A glutamate set between two cysteines marks this site on a phage protein. It projects from a turn between two strands, and the binder, an antibody Fv, closes around it with both chains. Every structure and binding outcome here is computed, and nothing has been measured.

Target sequence: MALTKINVEIFVEMYDCECCGAYDTVSVTDDKGNDWYYDGHFGGTNCPFPIKTYSIRETKKNARKWYRENGFDAKISVSDKRM

Starting design: VH: EVKLVESGGGLVQPGGSRKLSCAASGFTVSNDLMAWVRQAPGKGPEWVAFILPGSDSKYYADTVTGRFTISRENAKNTLYLEMSSLRSEDTAMYYCARITPPTRRRKRSTYWGQGTSVTVSS VL: DVVMTQTPLSLPVSLGDQASISCRSSQSLLYKYGYILLHWYLQKPGQSPKLLIYKLSNLISGVPDRFSGSGSGTDFTLKISRVEAEDLGVYFCSQSLKPMATFGGGTKLEIK

Here is the predicted structure of the unmutated complex.
Amino acid sequence: MALTKINVEIFVEMYDCECCGAYDTVSVTDDKGNDWYYDGHFGGTNCPFPIKTYSIRETKKNARKWYRENGFDAKISVSDKRM
Amino acid sequence: EVKLVESGGGLVQPGGSRKLSCAASGFTVSNDLMAWVRQAPGKGPEWVAFILPGSDSKYYADTVTGRFTISRENAKNTLYLEMSSLRSEDTAMYYCARITPPTRRRKRSTYWGQGTSVTVSS
Amino acid sequence: DVVMTQTPLSLPVSLGDQASISCRSSQSLLYKYGYILLHWYLQKPGQSPKLLIYKLSNLISGVPDRFSGSGSGTDFTLKISRVEAEDLGVYFCSQSLKPMATFGGGTKLEIK
Repeated sequence: MALTKINVEIFVEMYDCECCGAYDTVSVTDDKGNDWYYDGHFGGTNCPFPIKTYSIRETKKNARKWYRENGFDAKISVSDKRM
Repeated sequence: EVKLVESGGGLVQPGGSRKLSCAASGFTVSNDLMAWVRQAPGKGPEWVAFILPGSDSKYYADTVTGRFTISRENAKNTLYLEMSSLRSEDTAMYYCARITPPTRRRKRSTYWGQGTSVTVSS
Repeated sequence: DVVMTQTPLSLPVSLGDQASISCRSSQSLLYKYGYILLHWYLQKPGQSPKLLIYKLSNLISGVPDRFSGSGSGTDFTLKISRVEAEDLGVYFCSQSLKPMATFGGGTKLEIK
């Protein structure tokens, strides 16, 4: 069974919240128009798969699993701008 | 377009109570970090409370802890600040704020409403 | 609490002048990854404050490049290379290293 190819971008950065202090964030976007967000300090998210800001490798693994289960072969790129 | 409209301010005596409302439109209030910030006349702003997106976790400045309560009502897309045991130093313009972290598709932003004035005076 | 101190309280200028506003913090605003958690807001007459610069030197989208932020340690500066009428108002610095974040007392940029 052939899966549909999809490009997925994982973007990691430090966000300096104006009232509440700094924390790491992750956003996930893809060719289907999904745009998900994970708050690495407070744990808020609308992303359907687990995100680990301390392990991008594990996050990629979770993303590939979720996309595969939904009929997609994900080509994942990561941009980590915390540095 | 994003709009935040505060109401419920006015003159109140020391020890009194007020409940401020912030009617939001153009976004869903539960999806973003929402906050109250106040500015006394001639002074810099002060963050007084915030509430997390997706949860009911709430945080308060030491100057208001135990006296103020932040909350939201998702059905009305409205943020609240309940204030009790008011003091003269609580006199300020009170702003509702939306704090939006960036994503790949969205630039960071912070939006403050126009404010509602609270004056605590005998 | 981190105390933020601004000077001057008032800065009269002519349009086209360069303007420089100072901010000092009671402790270092250096965070991990090398970021400095110092921000600048502008409050125009009759309006709420709006974020202008974040993390020392990053301009919010739509802010013209005549604005710049710099500094290190506990001393910070906002510069405007050529003041325009839309730049008038009160400028606040703030820190977000420790919640709740705190603001300076403000610097009013006004016409001579």

Numbering is sequential along each chain. Binder residues are marked heavy-chain or light-chain, and unmarked residues, such as that glutamate, E18, are the target's. Each round edits the current lead and is judged against it.

## Round 1: light-chain Y35Q

This CDR-L1 tyrosine rests on M14 and hydrogen-bonds to the backbone of K81 and R82. The predicted call for glutamine is reduced binding. It keeps the M14 contact but loses the hydrogen bonds, probably because it is too short to reach the target's tail.

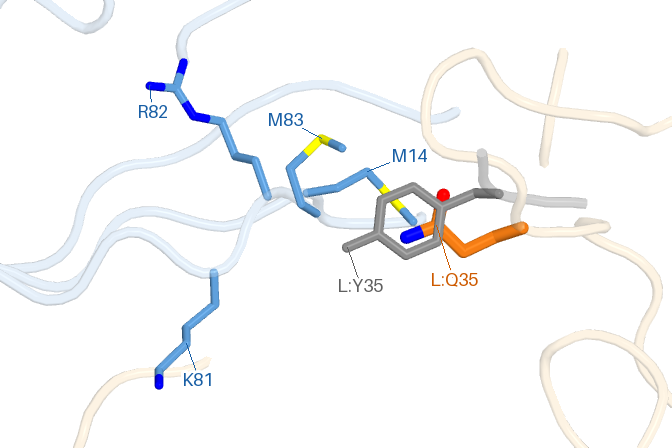
Light-chain Y35Q beside M14, K81, R82 and M83, with the old side chain gray, the new one orange and target residues blue. The close-ups each come from a single predicted structure, whose polar contacts are dashed; the discussion ignores those that don't recur across predictions.

## Round 2: light-chain Y35E

The same tyrosine, spanning M14 and the tail, becomes glutamate. Predicted affinity decreases. The variant cannot be placed reliably, so any explanation is tentative, but a short, charged side chain seems a poor substitute on an already acidic surface.

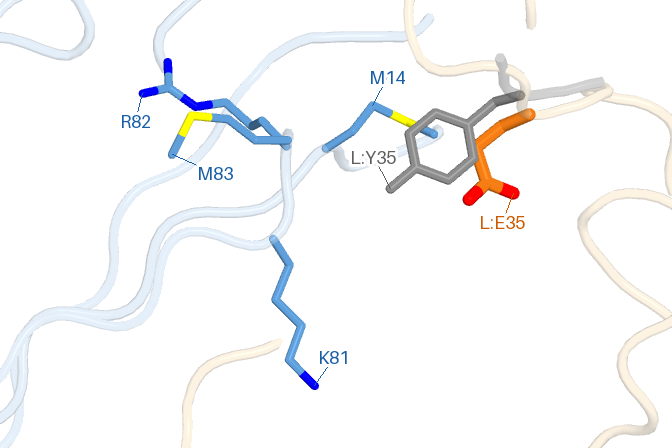
Light-chain Y35E near M14, K81, R82 and M83.

## Round 3: light-chain L37S

This CDR-L1 leucine only grazes M14, D16 and A22. The serine variant is expected to bind about as strongly as the current lead. Serine hydrogen-bonds to D16, but heavy-chain I99 and heavy-chain R108 come away from Y15, so gains and losses may cancel. The starting design remains the lead.

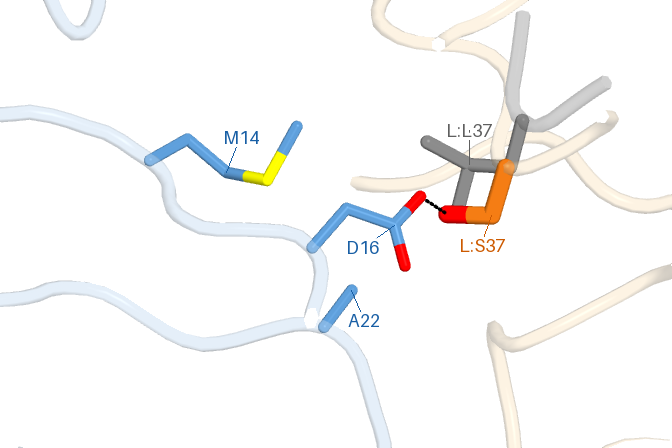
Light-chain L37S with M14, D16 and A22.

## Round 4: heavy-chain L52P + I99L

Heavy-chain L52, in CDR-H2, lies against F42, while heavy-chain I99, in CDR-H3, touches Y15 and C19. Under the pair, modelled affinity moves upward, and both edits are carried forward. The proline keeps F42, and the new leucine keeps C19 but leaves Y15. Proline may stiffen its loop, or leucine may fit the turn better, but the contacts explain little and neither edit can be credited alone.

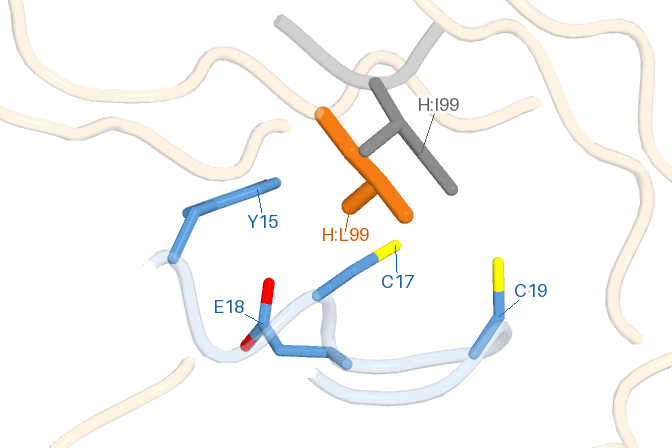
Heavy-chain I99L beside Y15, C17, E18 and C19.

## Round 5: light-chain H39Q

This CDR-L1 histidine sits against D16. Glutamine is predicted to enhance binding and joins the lead. It hydrogen-bonds to both the side chain and backbone of D16 and touches E18, while light-chain Y54 also settles against D16. A flexible amide, able to donate and accept hydrogen bonds, probably matches this strand better than a rigid ring.

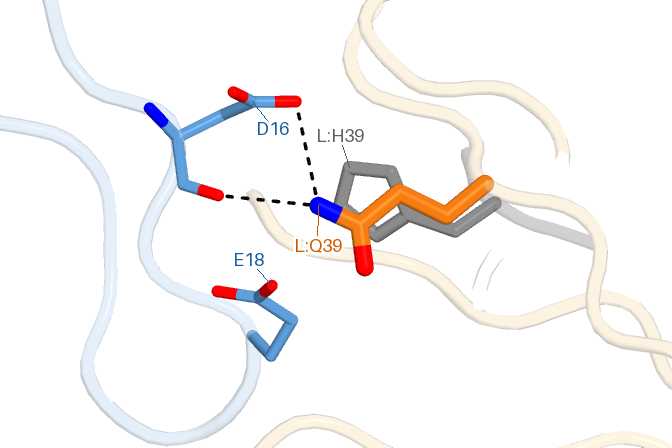
Light-chain H39Q with D16 and E18.

## Round 6: light-chain Y31F

This CDR-L1 tyrosine covers M14 and A22. With phenylalanine, computed affinity is maintained, and the lead stands. Both contacts persist, suggesting that the ring does the work and the hydroxyl adds little.

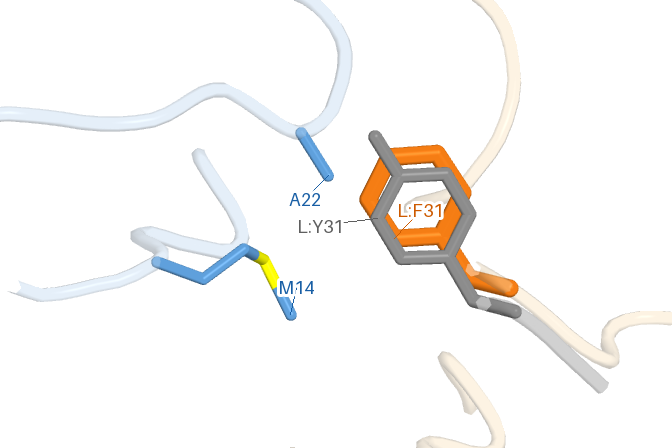
Light-chain Y31F with M14 and A22.

## Round 7: heavy-chain R108F + light-chain Y33M

Heavy-chain R108, in CDR-H3, lies on Y15, hydrogen-bonds to the D16 backbone and forms salt bridges with D16 and E18. Light-chain Y33, in CDR-L1, touches M83. In the model, the double variant binds less strongly than the current lead. The replacements still touch Y15 and M83 respectively, but the arginine's polar bonds vanish. Removing a positive charge beside these carboxylates is a plausible cause, though the methionine may contribute.

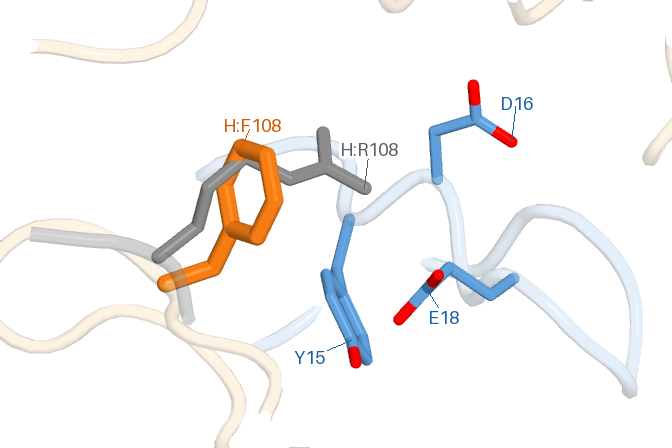
Heavy-chain R108F beside Y15, D16 and E18.

## Round 8: heavy-chain L99S + light-chain L97I

Heavy-chain L99 rests against E18 and C19, and light-chain L97, in CDR-L3, brushes G21 and A22. Under these edits, predicted affinity does not move, and neither is kept. The isoleucine stays peripheral. The serine trades packing for a hydrogen bond to E18, while heavy-chain T110 loses its own bond to that residue, perhaps an even exchange.

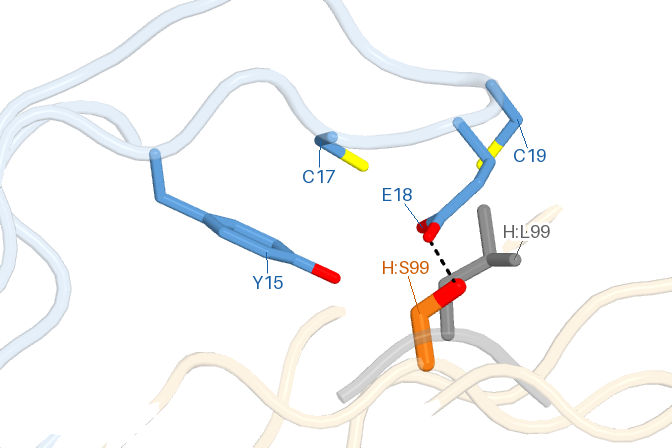
Heavy-chain L99S with Y15, C17, E18 and C19.

## Round 9: heavy-chain G54F

This CDR-H2 glycine has no lasting contact with the target. The prediction for phenylalanine is enhanced binding, and it enters the lead. Its ring lies across Y37, G44, T45 and N46, while heavy-chain P53 and heavy-chain P101 also meet Y37. The likely benefit is burial of a previously unused patch, where a tyrosine and a loop offer a surface for a flat, nonpolar group.

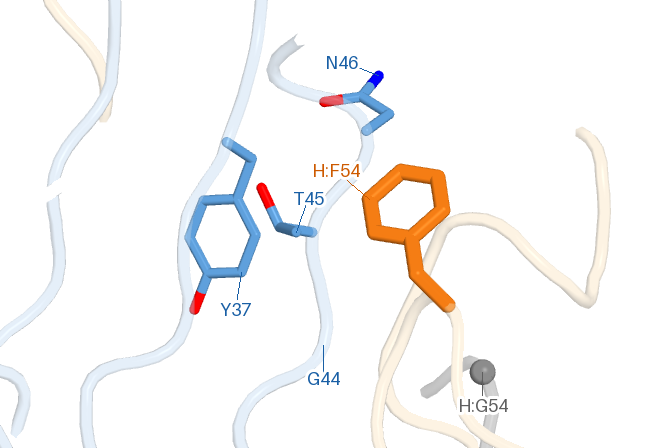
Heavy-chain G54F with Y37, G44, T45 and N46.

## Round 10: heavy-chain T100S

This CDR-H3 threonine only skims Y15. With serine, expected affinity holds level, leaving the lead unchanged. The contact remains faint, so the missing methyl group probably buried little.

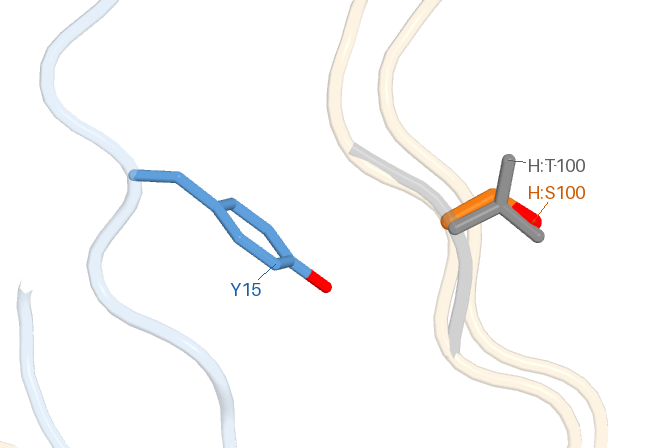
Heavy-chain T100S near Y15.

## Round 11: heavy-chain T103R

This CDR-H3 threonine touches S27. The arginine variant appears, by prediction, to bind about as well as the current lead and is not adopted. It retains S27, reaches Y37 and forms a salt bridge with D35. However, heavy-chain R105 shifts from T29 and D30 toward E9, so the loop may simply be exchanging contacts.

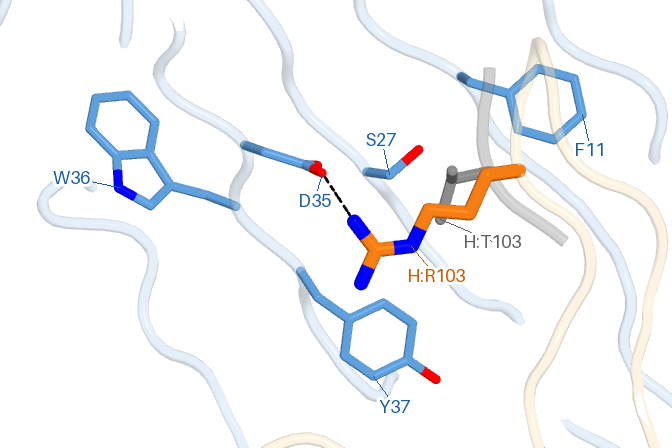
Heavy-chain T103R among F11, S27, D35, W36 and Y37.

## Round 12: heavy-chain S57N

This CDR-H2 serine makes no steady contact. Under asparagine, modelled affinity stays put, as does the lead. The amide just reaches F42, apparently too lightly to matter.

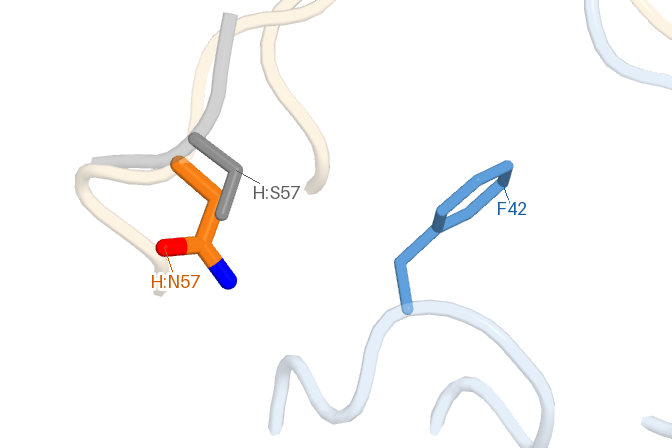
Heavy-chain S57N near F42.

## Round 13: heavy-chain T110S

This CDR-H3 threonine both presses against E18 and hydrogen-bonds to it. Serine is predicted to leave binding unchanged and is not retained. The packing goes but the hydrogen bond survives, suggesting that the methyl group is dispensable.

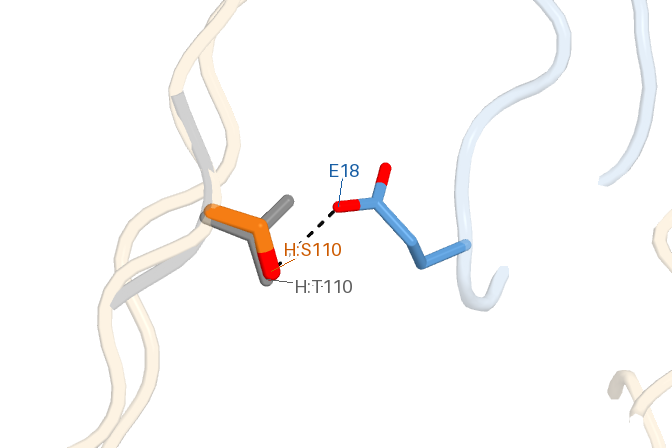
Heavy-chain T110S beside E18.

## Round 14: heavy-chain F54N + light-chain Q39H

Heavy-chain F54 covers the patch from Y37 to the G44–N46 loop, and light-chain Q39 bonds to D16 and touches E18. Computed affinity falls with this pair. The asparagine reaches only G44 and T45, and the histidine touches D16 without hydrogen bonding. The loss agrees with rounds 5 and 9, though it cannot be apportioned between the edits.

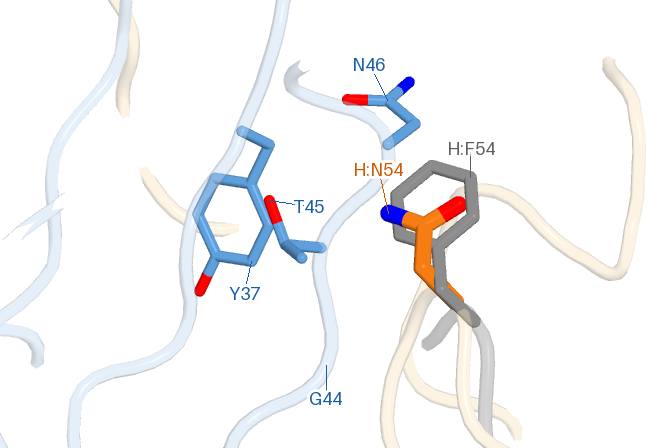
Heavy-chain F54N with Y37, G44, T45 and N46.

## Round 15: heavy-chain T100S + light-chain L59R

Heavy-chain T100 skims Y15, and light-chain L59, in CDR-L2, stands clear of the target. The variant is expected to bind much like the current lead, which stays. The serine remains marginal and the arginine finds no partner. Positive charge seems to offer little at this distance, even with an acidic target.

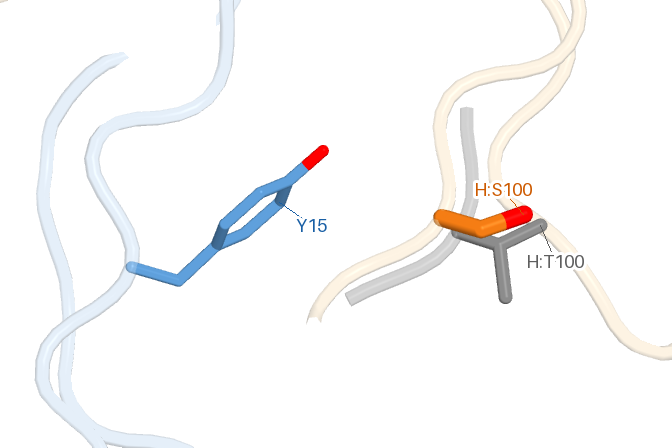
Heavy-chain T100S and the neighboring Y15.

## Round 16: heavy-chain P101Y

This CDR-H3 proline contacts Y15 and Y37. Under tyrosine, predicted affinity is steady, and the proline stays. The larger ring meets the same partners, so there appears to be room for bulk but little further to gain.

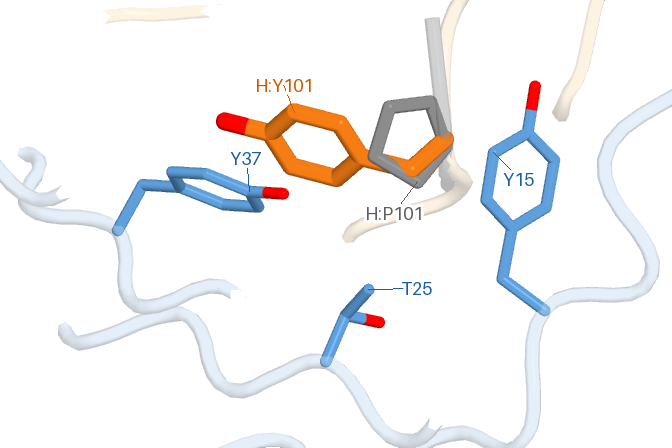
Heavy-chain P101Y with Y15, T25 and Y37.

## Round 17: heavy-chain L99Y

This leucine sits against E18 and C19. Tyrosine is predicted to reduce binding. It touches the same residues, so the contacts do not explain the drop. Since isoleucine, leucine and serine have all been accommodated here, crowding against the turn is a reasonable guess.

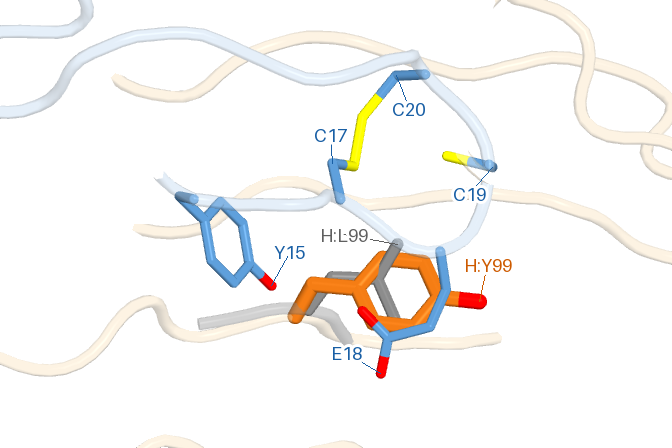
Heavy-chain L99Y beside Y15, C17, E18, C19 and C20.

## Round 18: heavy-chain R105Y + light-chain A101I

Heavy-chain R105, in CDR-H3, lies on T29 and hydrogen-bonds to the D30 backbone. Light-chain A101, in CDR-L3, nestles against C19, the two joined by a backbone hydrogen bond. Modelled affinity decreases sharply. The tyrosine scarcely reaches T29, and the isoleucine meets C20 instead of C19, losing the backbone bond. Heavy-chain L33 also leaves C20, and heavy-chain F54 leaves Y37 and G44. The branched isoleucine may push the turn out of place, but either edit could be responsible.

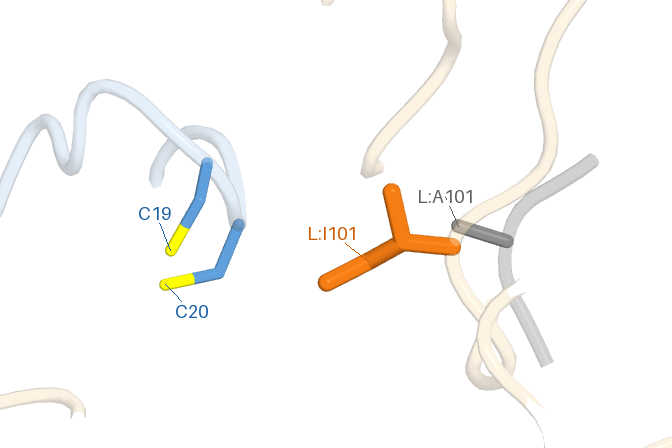
Light-chain A101I with C19 and C20, the old binder overlaid on the new pose.

## What the target asks of a binder

The best design is the lead from round 9, carrying heavy-chain L52P + G54F + I99L and light-chain H39Q. It is predicted to bind far better than the start, with a confidently modelled interface.

Final design: VH: EVKLVESGGGLVQPGGSRKLSCAASGFTVSNDLMAWVRQAPGKGPEWVAFIPPFSDSKYYADTVTGRFTISRENAKNTLYLEMSSLRSEDTAMYYCARLTPPTRRRKRSTYWGQGTSVTVSS VL: DVVMTQTPLSLPVSLGDQASISCRSSQSLLYKYGYILLQWYLQKPGQSPKLLIYKLSNLISGVPDRFSGSGSGTDFTLKISRVEAEDLGVYFCSQSLKPMATFGGGTKLEIK

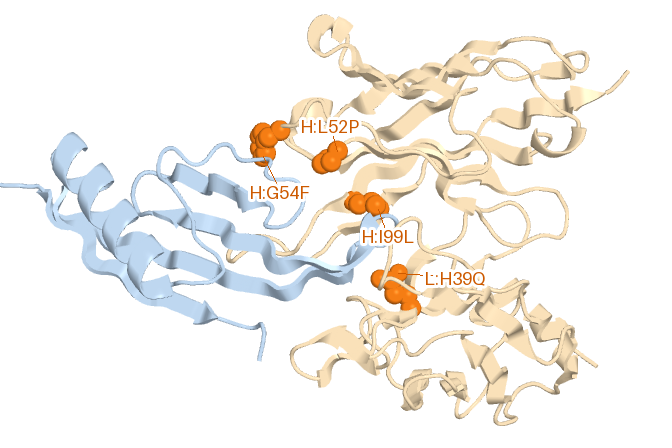
The final complex, with the target pale blue, the binder pale orange and side chains that differ from the start as orange spheres.

The predictions favor a close fit around the segment from D16 to C20. Its carboxylates suit hydrogen-bond donors and directly paired positive charge: glutamine at light-chain 39, arginine at heavy-chain 108 and a small hydroxyl-bearing residue at heavy-chain 110. Its cysteines lie against nonpolar groups, including heavy-chain W47, heavy-chain F50, heavy-chain L99 and the small light-chain A101.

On the flanks, the predictions favor aromatic rings: phenylalanine at heavy-chain 54 over Y37 and the adjoining loop, tyrosine at light-chain 35 between M14 and the tail, and either ring at light-chain 31.

They argue against shorter polar replacements for light-chain Y35 and against tyrosine at heavy-chain 99. Replacing the arginines at heavy-chain 105 and 108 or enlarging light-chain A101 also looks risky, although those changes appear only in paired edits. Small changes at the rim, and charge added without a nearby partner, bring no predicted gain.